# Tuning a minibinder against a Bacillales L,D-TPase domain protein

Target, an L,D-TPase catalytic domain-containing protein from Bacillales: MLTFIPNWFVYADDNVSYNKNDHFFPEKYEGVYLEINKTSNTLKVYLNGYVVYTFRIATGKNEELTPEGLFRIITKVKNPWYLPKNIPGGDKKNPLGTRWLGLNVPGTGGYKFGIHGTNNPYSIGHHVSQGCIRMHNKDVEWLYRHIPLQTPVLITK

Starting binder, 70 residues: MLSEAEAAKLLMQFQFKELMATPEFKKLSPAKKKKIEKMYADEFDKFVKDGIEPSDFFLDELAEKVKKMN

Folding the sequences together gives this model.
Amino acid sequence: MLTFIPNWFVYADDNVSYNKNDHFFPEKYEGVYLEINKTSNTLKVYLNGYVVYTFRIATGKNEELTPEGLFRIITKVKNPWYLPKNIPGGDKKNPLGTRWLGLNVPGTGGYKFGIHGTNNPYSIGHHVSQGCIRMHNKDVEWLYRHIPLQTPVLITK
Amino acid sequence: MLSEAEAAKLLMQFQFKELMATPEFKKLSPAKKKKIEKMYADEFDKFVKDGIEPSDFFLDELAEKVKKMN
Repeated sequence: MLTFIPNWFVYADDNVSYNKNDHFFPEKYEGVYLEINKTSNTLKVYLNGYVVYTFRIATGKNEELTPEGLFRIITKVKNPWYLPKNIPGGDKKNPLGTRWLGLNVPGTGGYKFGIHGTNNPYSIGHHVSQGCIRMHNKDVEWLYRHIPLQTPVLITK
Repeated sequence: MLSEAEAAKLLMQFQFKELMATPEFKKLSPAKKKKIEKMYADEFDKFVKDGIEPSDFFLDELAEKVKKMN
């Protein structure tokens, strides 16, 4: 069943904690996955164990705000609404930017934690978010187009 | 180091190869397989030849179409 959902309600949760007991072997993985490194503020796209592209990102102000572990992309939203301040999708004041890729962080349902754009591109490369992963709008749009639902996302320090 | 466009090309090629390897695709009649292959080839050619990025859900929609054709 196909529906058009031009604006979805999305929350950016700034305080989430997680269990990291996954046994993912990235060097043996056949397929596409994303690696987010909180220390270097990079998002690397892997294909069959090899890096094919690297994006700069912003992560949480401290290590506890951006969870570590193995997750998957379970939602995709174009022009997400920023519900905490009731800012419509597409508005230049919207801190989520142009795209949302939600992760299956426990308790978040794919709408409270994720990878998204930004209305503050100068934040990219810094530890300044409330927990979510920020990207330049052009970069998250690229992920949105080319990275399918259920793609693994490994977040490390 | 790959460009952004080169990386996208590799991802599209890999993901379509993976779709063709699924049981859902393999069950399709030859005519249905050709239809799916043409949809992919048309989108890929637009990207490679004209620089036109695929639609936002192209690969997900293609996979869903394969399921519906069974």

The binder's first helix lies across a hydrophobic patch formed by target V32, V45, L47, V52, Y53 and W142. A later binder loop and the fourth helix meet a basic edge of the target, where K76, K78, R99 and R145 accompany Y144 and H146. All structures and outcomes here are a model's predictions, plausible but untested by experiment.

## The first helix and the hydrophobic patch

What does Q15F do in the binder's first helix? It raises predicted affinity, and the variant becomes the current lead. Glutamine hydrogen-bonds to the backbone of target H146 and rests on P148. Phenylalanine gives up that bond, keeps P148 and reaches target V32, which suggests that nonpolar contact is worth more here.

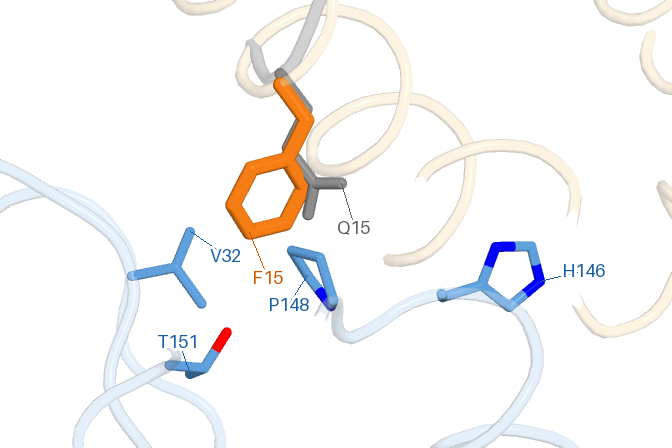
Q15F, with the old side chain in gray, the new one in orange, and target V32, H146 and P148 in blue. The close-ups each come from a single predicted structure, whose polar contacts are dashed; some don't hold up in repeat predictions, and the text doesn't count them.

How do E4V, F15V and P54T fare together? They underperform the current lead in silico. Binder V4 removes a negative charge near target D139 and adds contact with F55, while V15 trades target V32 for W8. In the loop, T54 only grazes target R145, whereas proline sits against H146, and binder F57 loses target K76. No single mutation can take the blame.

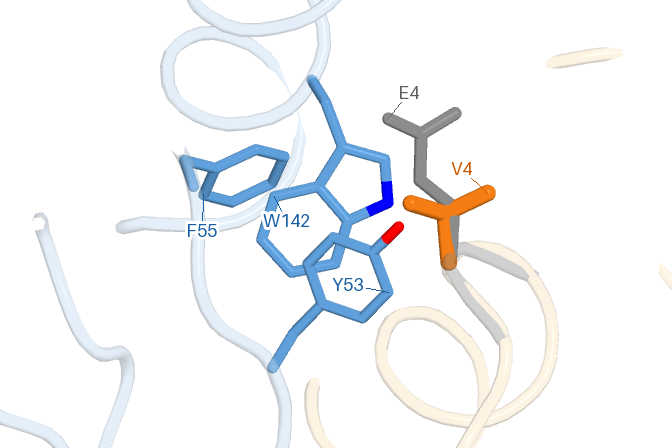
E4V beside target Y53, F55 and W142, with the old binder laid onto the new pose.

What about A7W, L11V and E53Q? Predicted affinity is far lower, and the binder can no longer be placed reliably. In the current lead, A7 and L11 nestle into the hydrophobic patch, and E53 forms a salt bridge with target R145. Tryptophan may crowd the patch, valine may underfill it, and glutamine lacks the charge, but these effects cannot be separated.

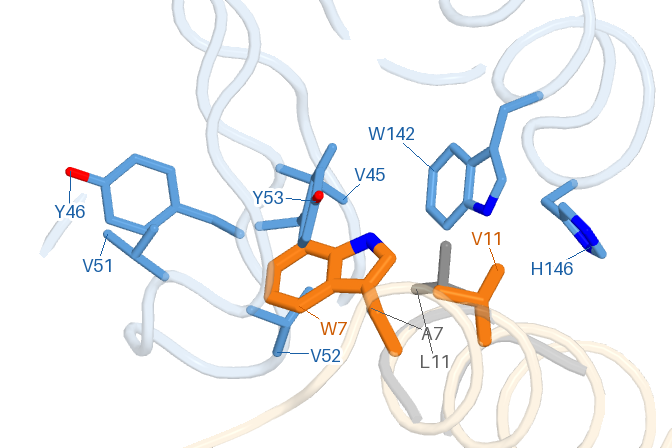
A7W and L11V near target V45, V52, Y53 and W142, with the variant laid onto the earlier design's pose.

## Around the basic edge and the patch's rim

What happens when F57G removes a ring from the binder's loop? The variant outperforms in silico and becomes the current lead. Phenylalanine lies against target K76 and Y144, while glycine only brushes Y144. The contacts do not explain the gain, though glycine's flexibility might help the loop settle.

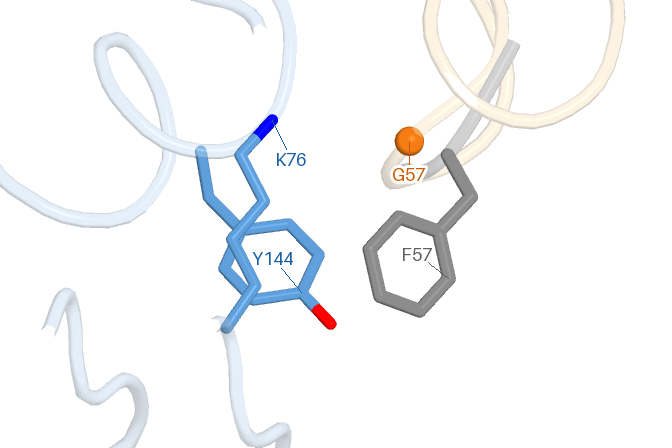
F57G beside target K76 and Y144.

Does F15I change anything? Predicted affinity is about the same, so F15 stays. Isoleucine keeps target P148 and loses V32, so neither an aromatic ring nor that V32 contact seems essential.

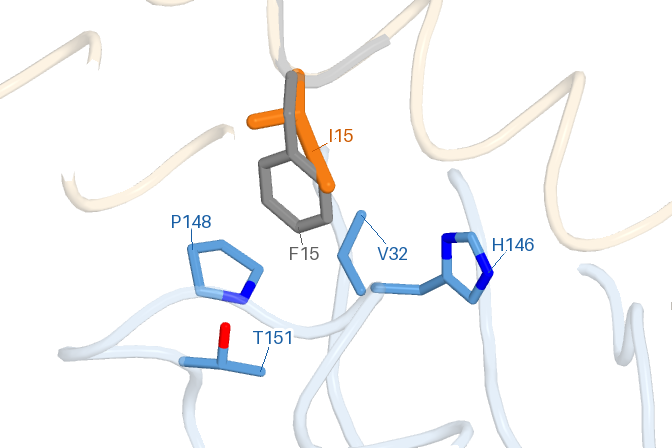
F15I among target V32, H146 and P148.

How does D56R, a charge reversal in the loop, compare? It underperforms by a wide margin in silico. Aspartate forms salt bridges with target K78 and R99. Arginine still touches target Y144, but loses both bridges and brings its positive charge close to K78, probably turning attraction into repulsion.

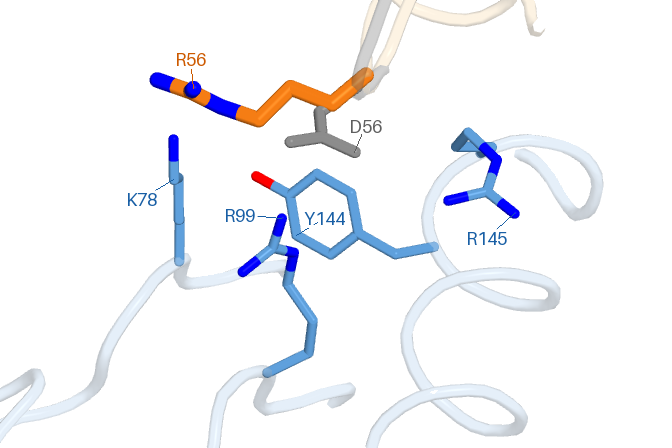
D56R facing target K78, R99, Y144 and R145.

What does L2Y do near the binder's N-terminus? It leaves predicted affinity essentially unchanged and is not kept. Both side chains lean on target V52, and tyrosine's ring and hydroxyl find no new partner.

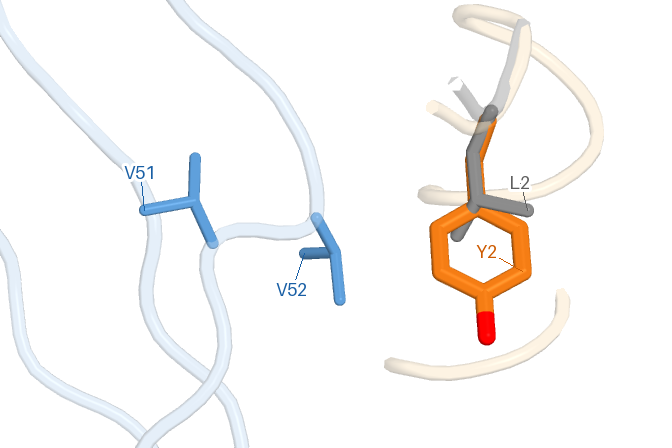
L2Y next to target V51 and V52.

And F15M, back in the first helix? Predicted affinity is lower. Methionine retains target V32 and P148 and even adds W8, so lost contacts are not the explanation. Since phenylalanine and isoleucine both fare better than methionine or glutamine, the position may prefer a bulky hydrophobic group with less flexibility.

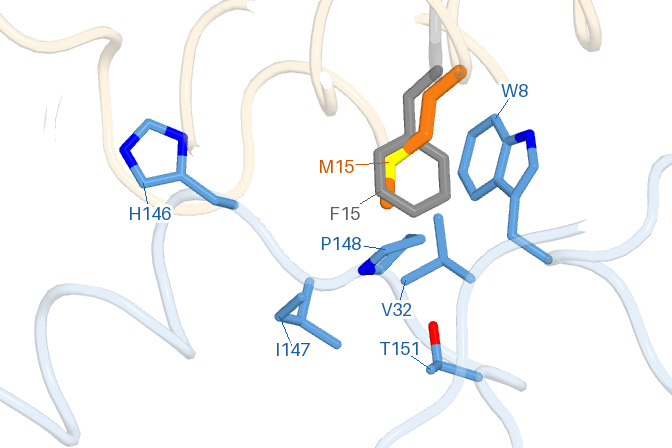
F15M among target W8, V32 and P148.

## Along the first helix and across to the loop

What comes of combining F14E, E18A and P23W? This variant outperforms in silico, and all three mutations pass into the current lead. Binder E14 keeps target V32 and L47 and exchanges G31 for W8. Binder A18 meets target W8 and F9, whereas E18 has no steady partner. Position 23, in the second helix, makes no lasting target contact before or after.

Nearby, binder F15 trades target V32 for W8 and F9, and binder L10 gains target L47. Binder A7 and M12 lose target Y53 and H146, respectively. Engaging the aromatic pair W8 and F9 plausibly helps, but the credit belongs to the combination.

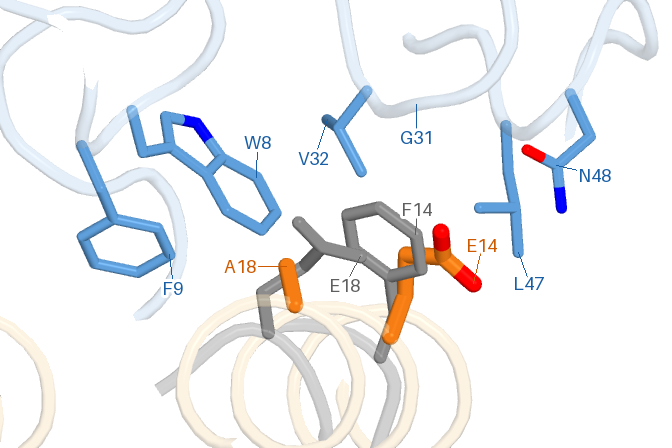
F14E and E18A near target W8, F9, V32 and L47.

How does the binder respond to A7F, A8N and D56M? Its predicted affinity falls sharply, and its pose shifts. Binder F7 spreads over much of the hydrophobic patch, while N8 hydrogen-bonds to target H146 but leaves W142. Binder M56 loses the salt bridges that aspartate now makes with target K78, R99 and R145. Lost charge pairing would fit the D56R result, though crowding beneath the helix may also contribute.

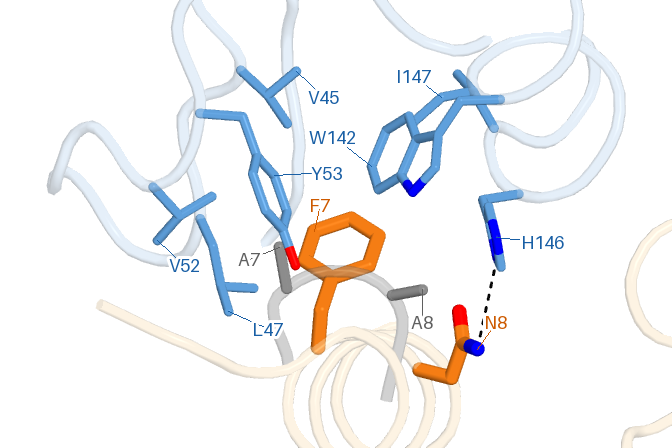
A7F and A8N against target V52, Y53, W142 and H146.

Where do E4D, L19F and E53N leave the design? Far below the current lead in predicted affinity. Binder D4 keeps target Y53 and W142, but F19 loses leucine's contact with target F9, and binder F15 slips off W8 and F9. Binder N53 still touches target R145, without the salt bridge or the hydrogen bond to H146. Either the aromatic or the polar losses could matter.

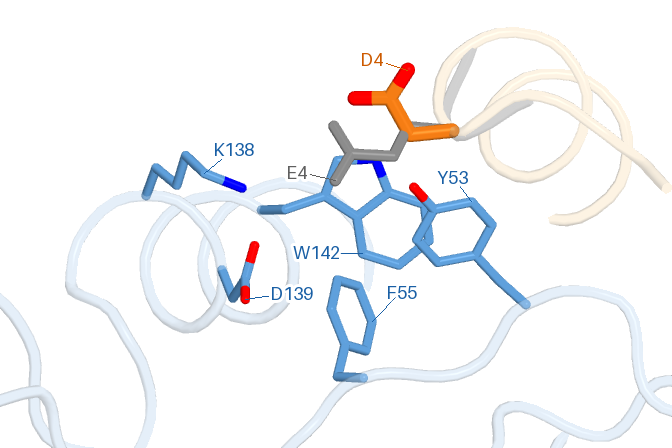
E4D near target Y53, D139 and W142.

What does E53A do on its own? It underperforms in silico. Alanine scarcely reaches target R145, giving up the salt bridge and the hydrogen bond to H146. Binder F47 also loses target H146, and binder P54 loses its backbone hydrogen bond to R145. The glutamate therefore appears to hold its neighbors in place as well.

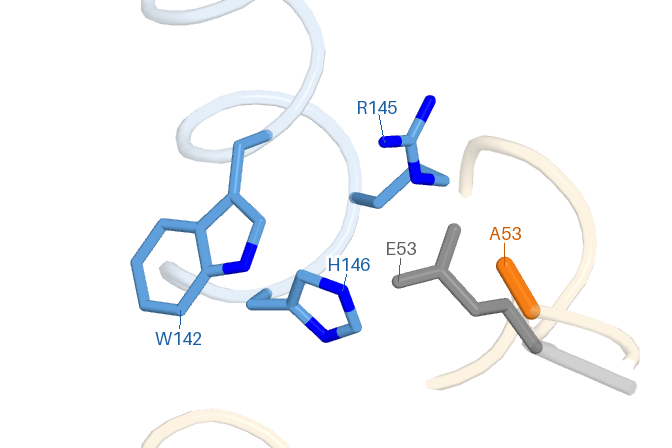
E53A beside target W142, R145 and H146.

How does E14L fare in the first helix? Predicted affinity is much lower. Leucine keeps target W8 but moves from V32 and L47 to F4 and G31, and binder L11 loses target V45. New contacts from binder E4 and A18 to target Y53 and P6 do not compensate. The helix may sit less well, but glutamate has no salt bridge here, and its advantage remains partly unexplained.

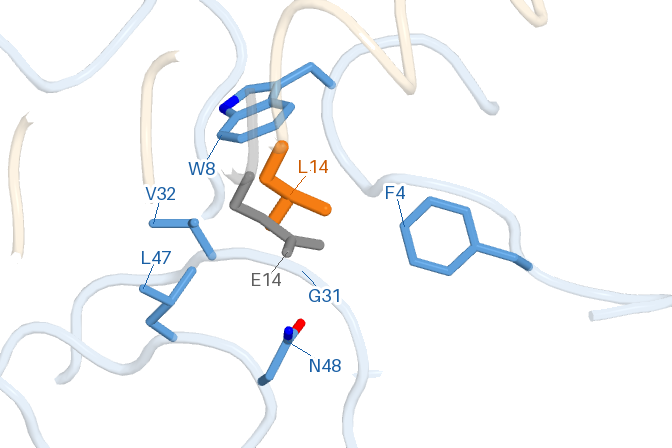
E14L among target F4, W8, G31, V32 and L47.

What follows from A8S, Q13R and P54Y? The variant strongly underperforms in silico. Binder S8 hydrogen-bonds to target W142 and H146, binder Y54 also bonds to H146, and position 13 still has no steady contact. Meanwhile, binder E53 and F47 lose their hydrogen bond and packing, respectively, with H146, and E4 loses its backbone bond to W142. The larger side chains may displace a better arrangement, though none is tested alone.

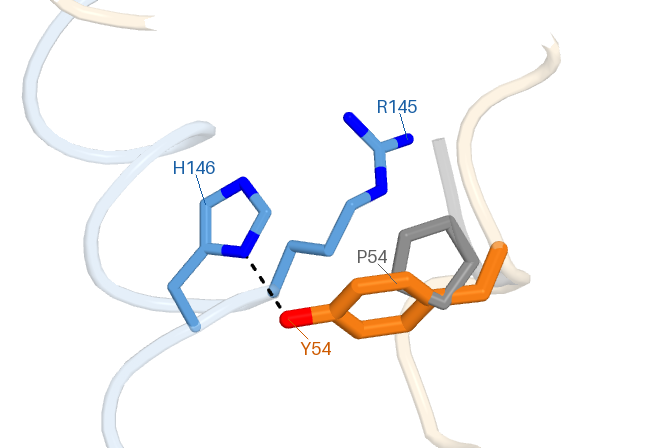
P54Y beside target R145 and H146.

## The binder's N-terminus

Does M1V matter? It performs about level with the current lead in silico and is not kept. Methionine only skims target Y53, and valine has no stable contact. Binder L10 loses target L47 at no evident cost.

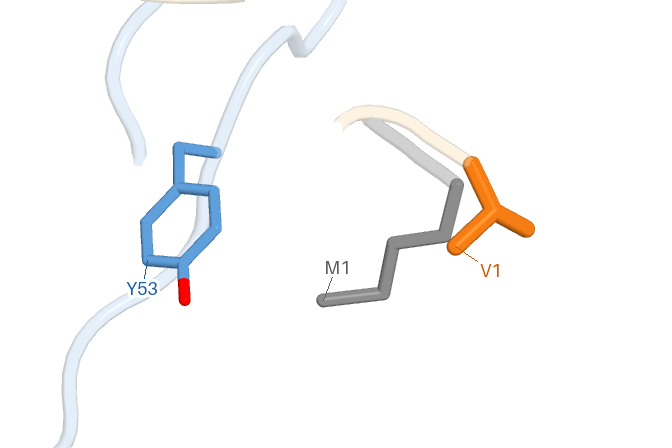
M1V near target Y53.

What if M1R puts a charged side chain there? Predicted affinity again hardly moves, and M1 stays. Arginine finds no steady partner, suggesting that this position contributes little.

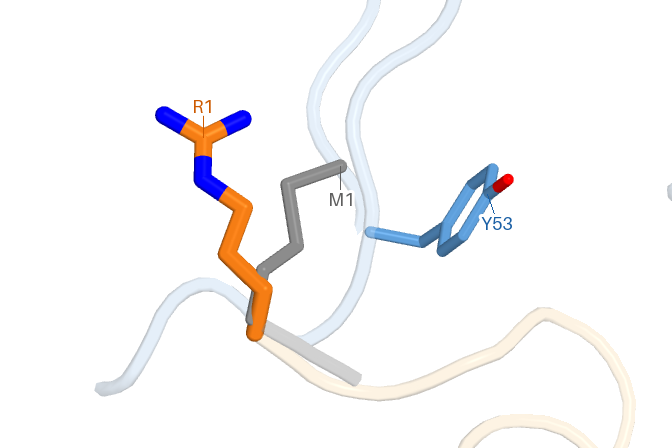
M1R near target Y53.

## What this target wants from a binder

The best design overall carries F14E, Q15F, E18A, P23W and F57G. Its predicted affinity is far higher than the starting binder's, and its interface is modelled with confidence.

Final sequence: MLSEAEAAKLLMQEFFKALMATWEFKKLSPAKKKKIEKMYADEFDKFVKDGIEPSDGFLDELAEKVKKMN

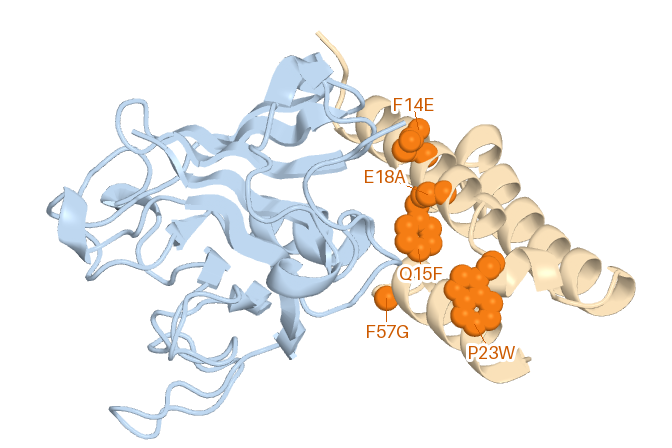
The final complex, with the target in pale blue, the binder in pale orange and side chains that differ from the start as orange spheres.

The predictions favor a helix that sets small A7 and A8, together with L11, against the patch around target W142. Binder position 15 does best with phenylalanine or isoleucine against target P148. Binder F15 and A18 cover target W8 and F9, with L19 also on F9, and glutamate is strongly preferred to leucine at position 14.

At the basic edge, the predictions favor acids: binder E53 pairs with target R145 and H146, and D56 with K78, R99 and R145. Binder D60, never varied, bridges to target K76. Glycine is preferred to phenylalanine at binder position 57, while positions 1 and 2 tolerate the changes tried.

The predictions argue against removing the acid at binder position 53, reversing the charge at 56, or placing methionine at 15. Enlarging positions 7, 8 or 54 also looks risky, although that evidence comes only from combined mutations.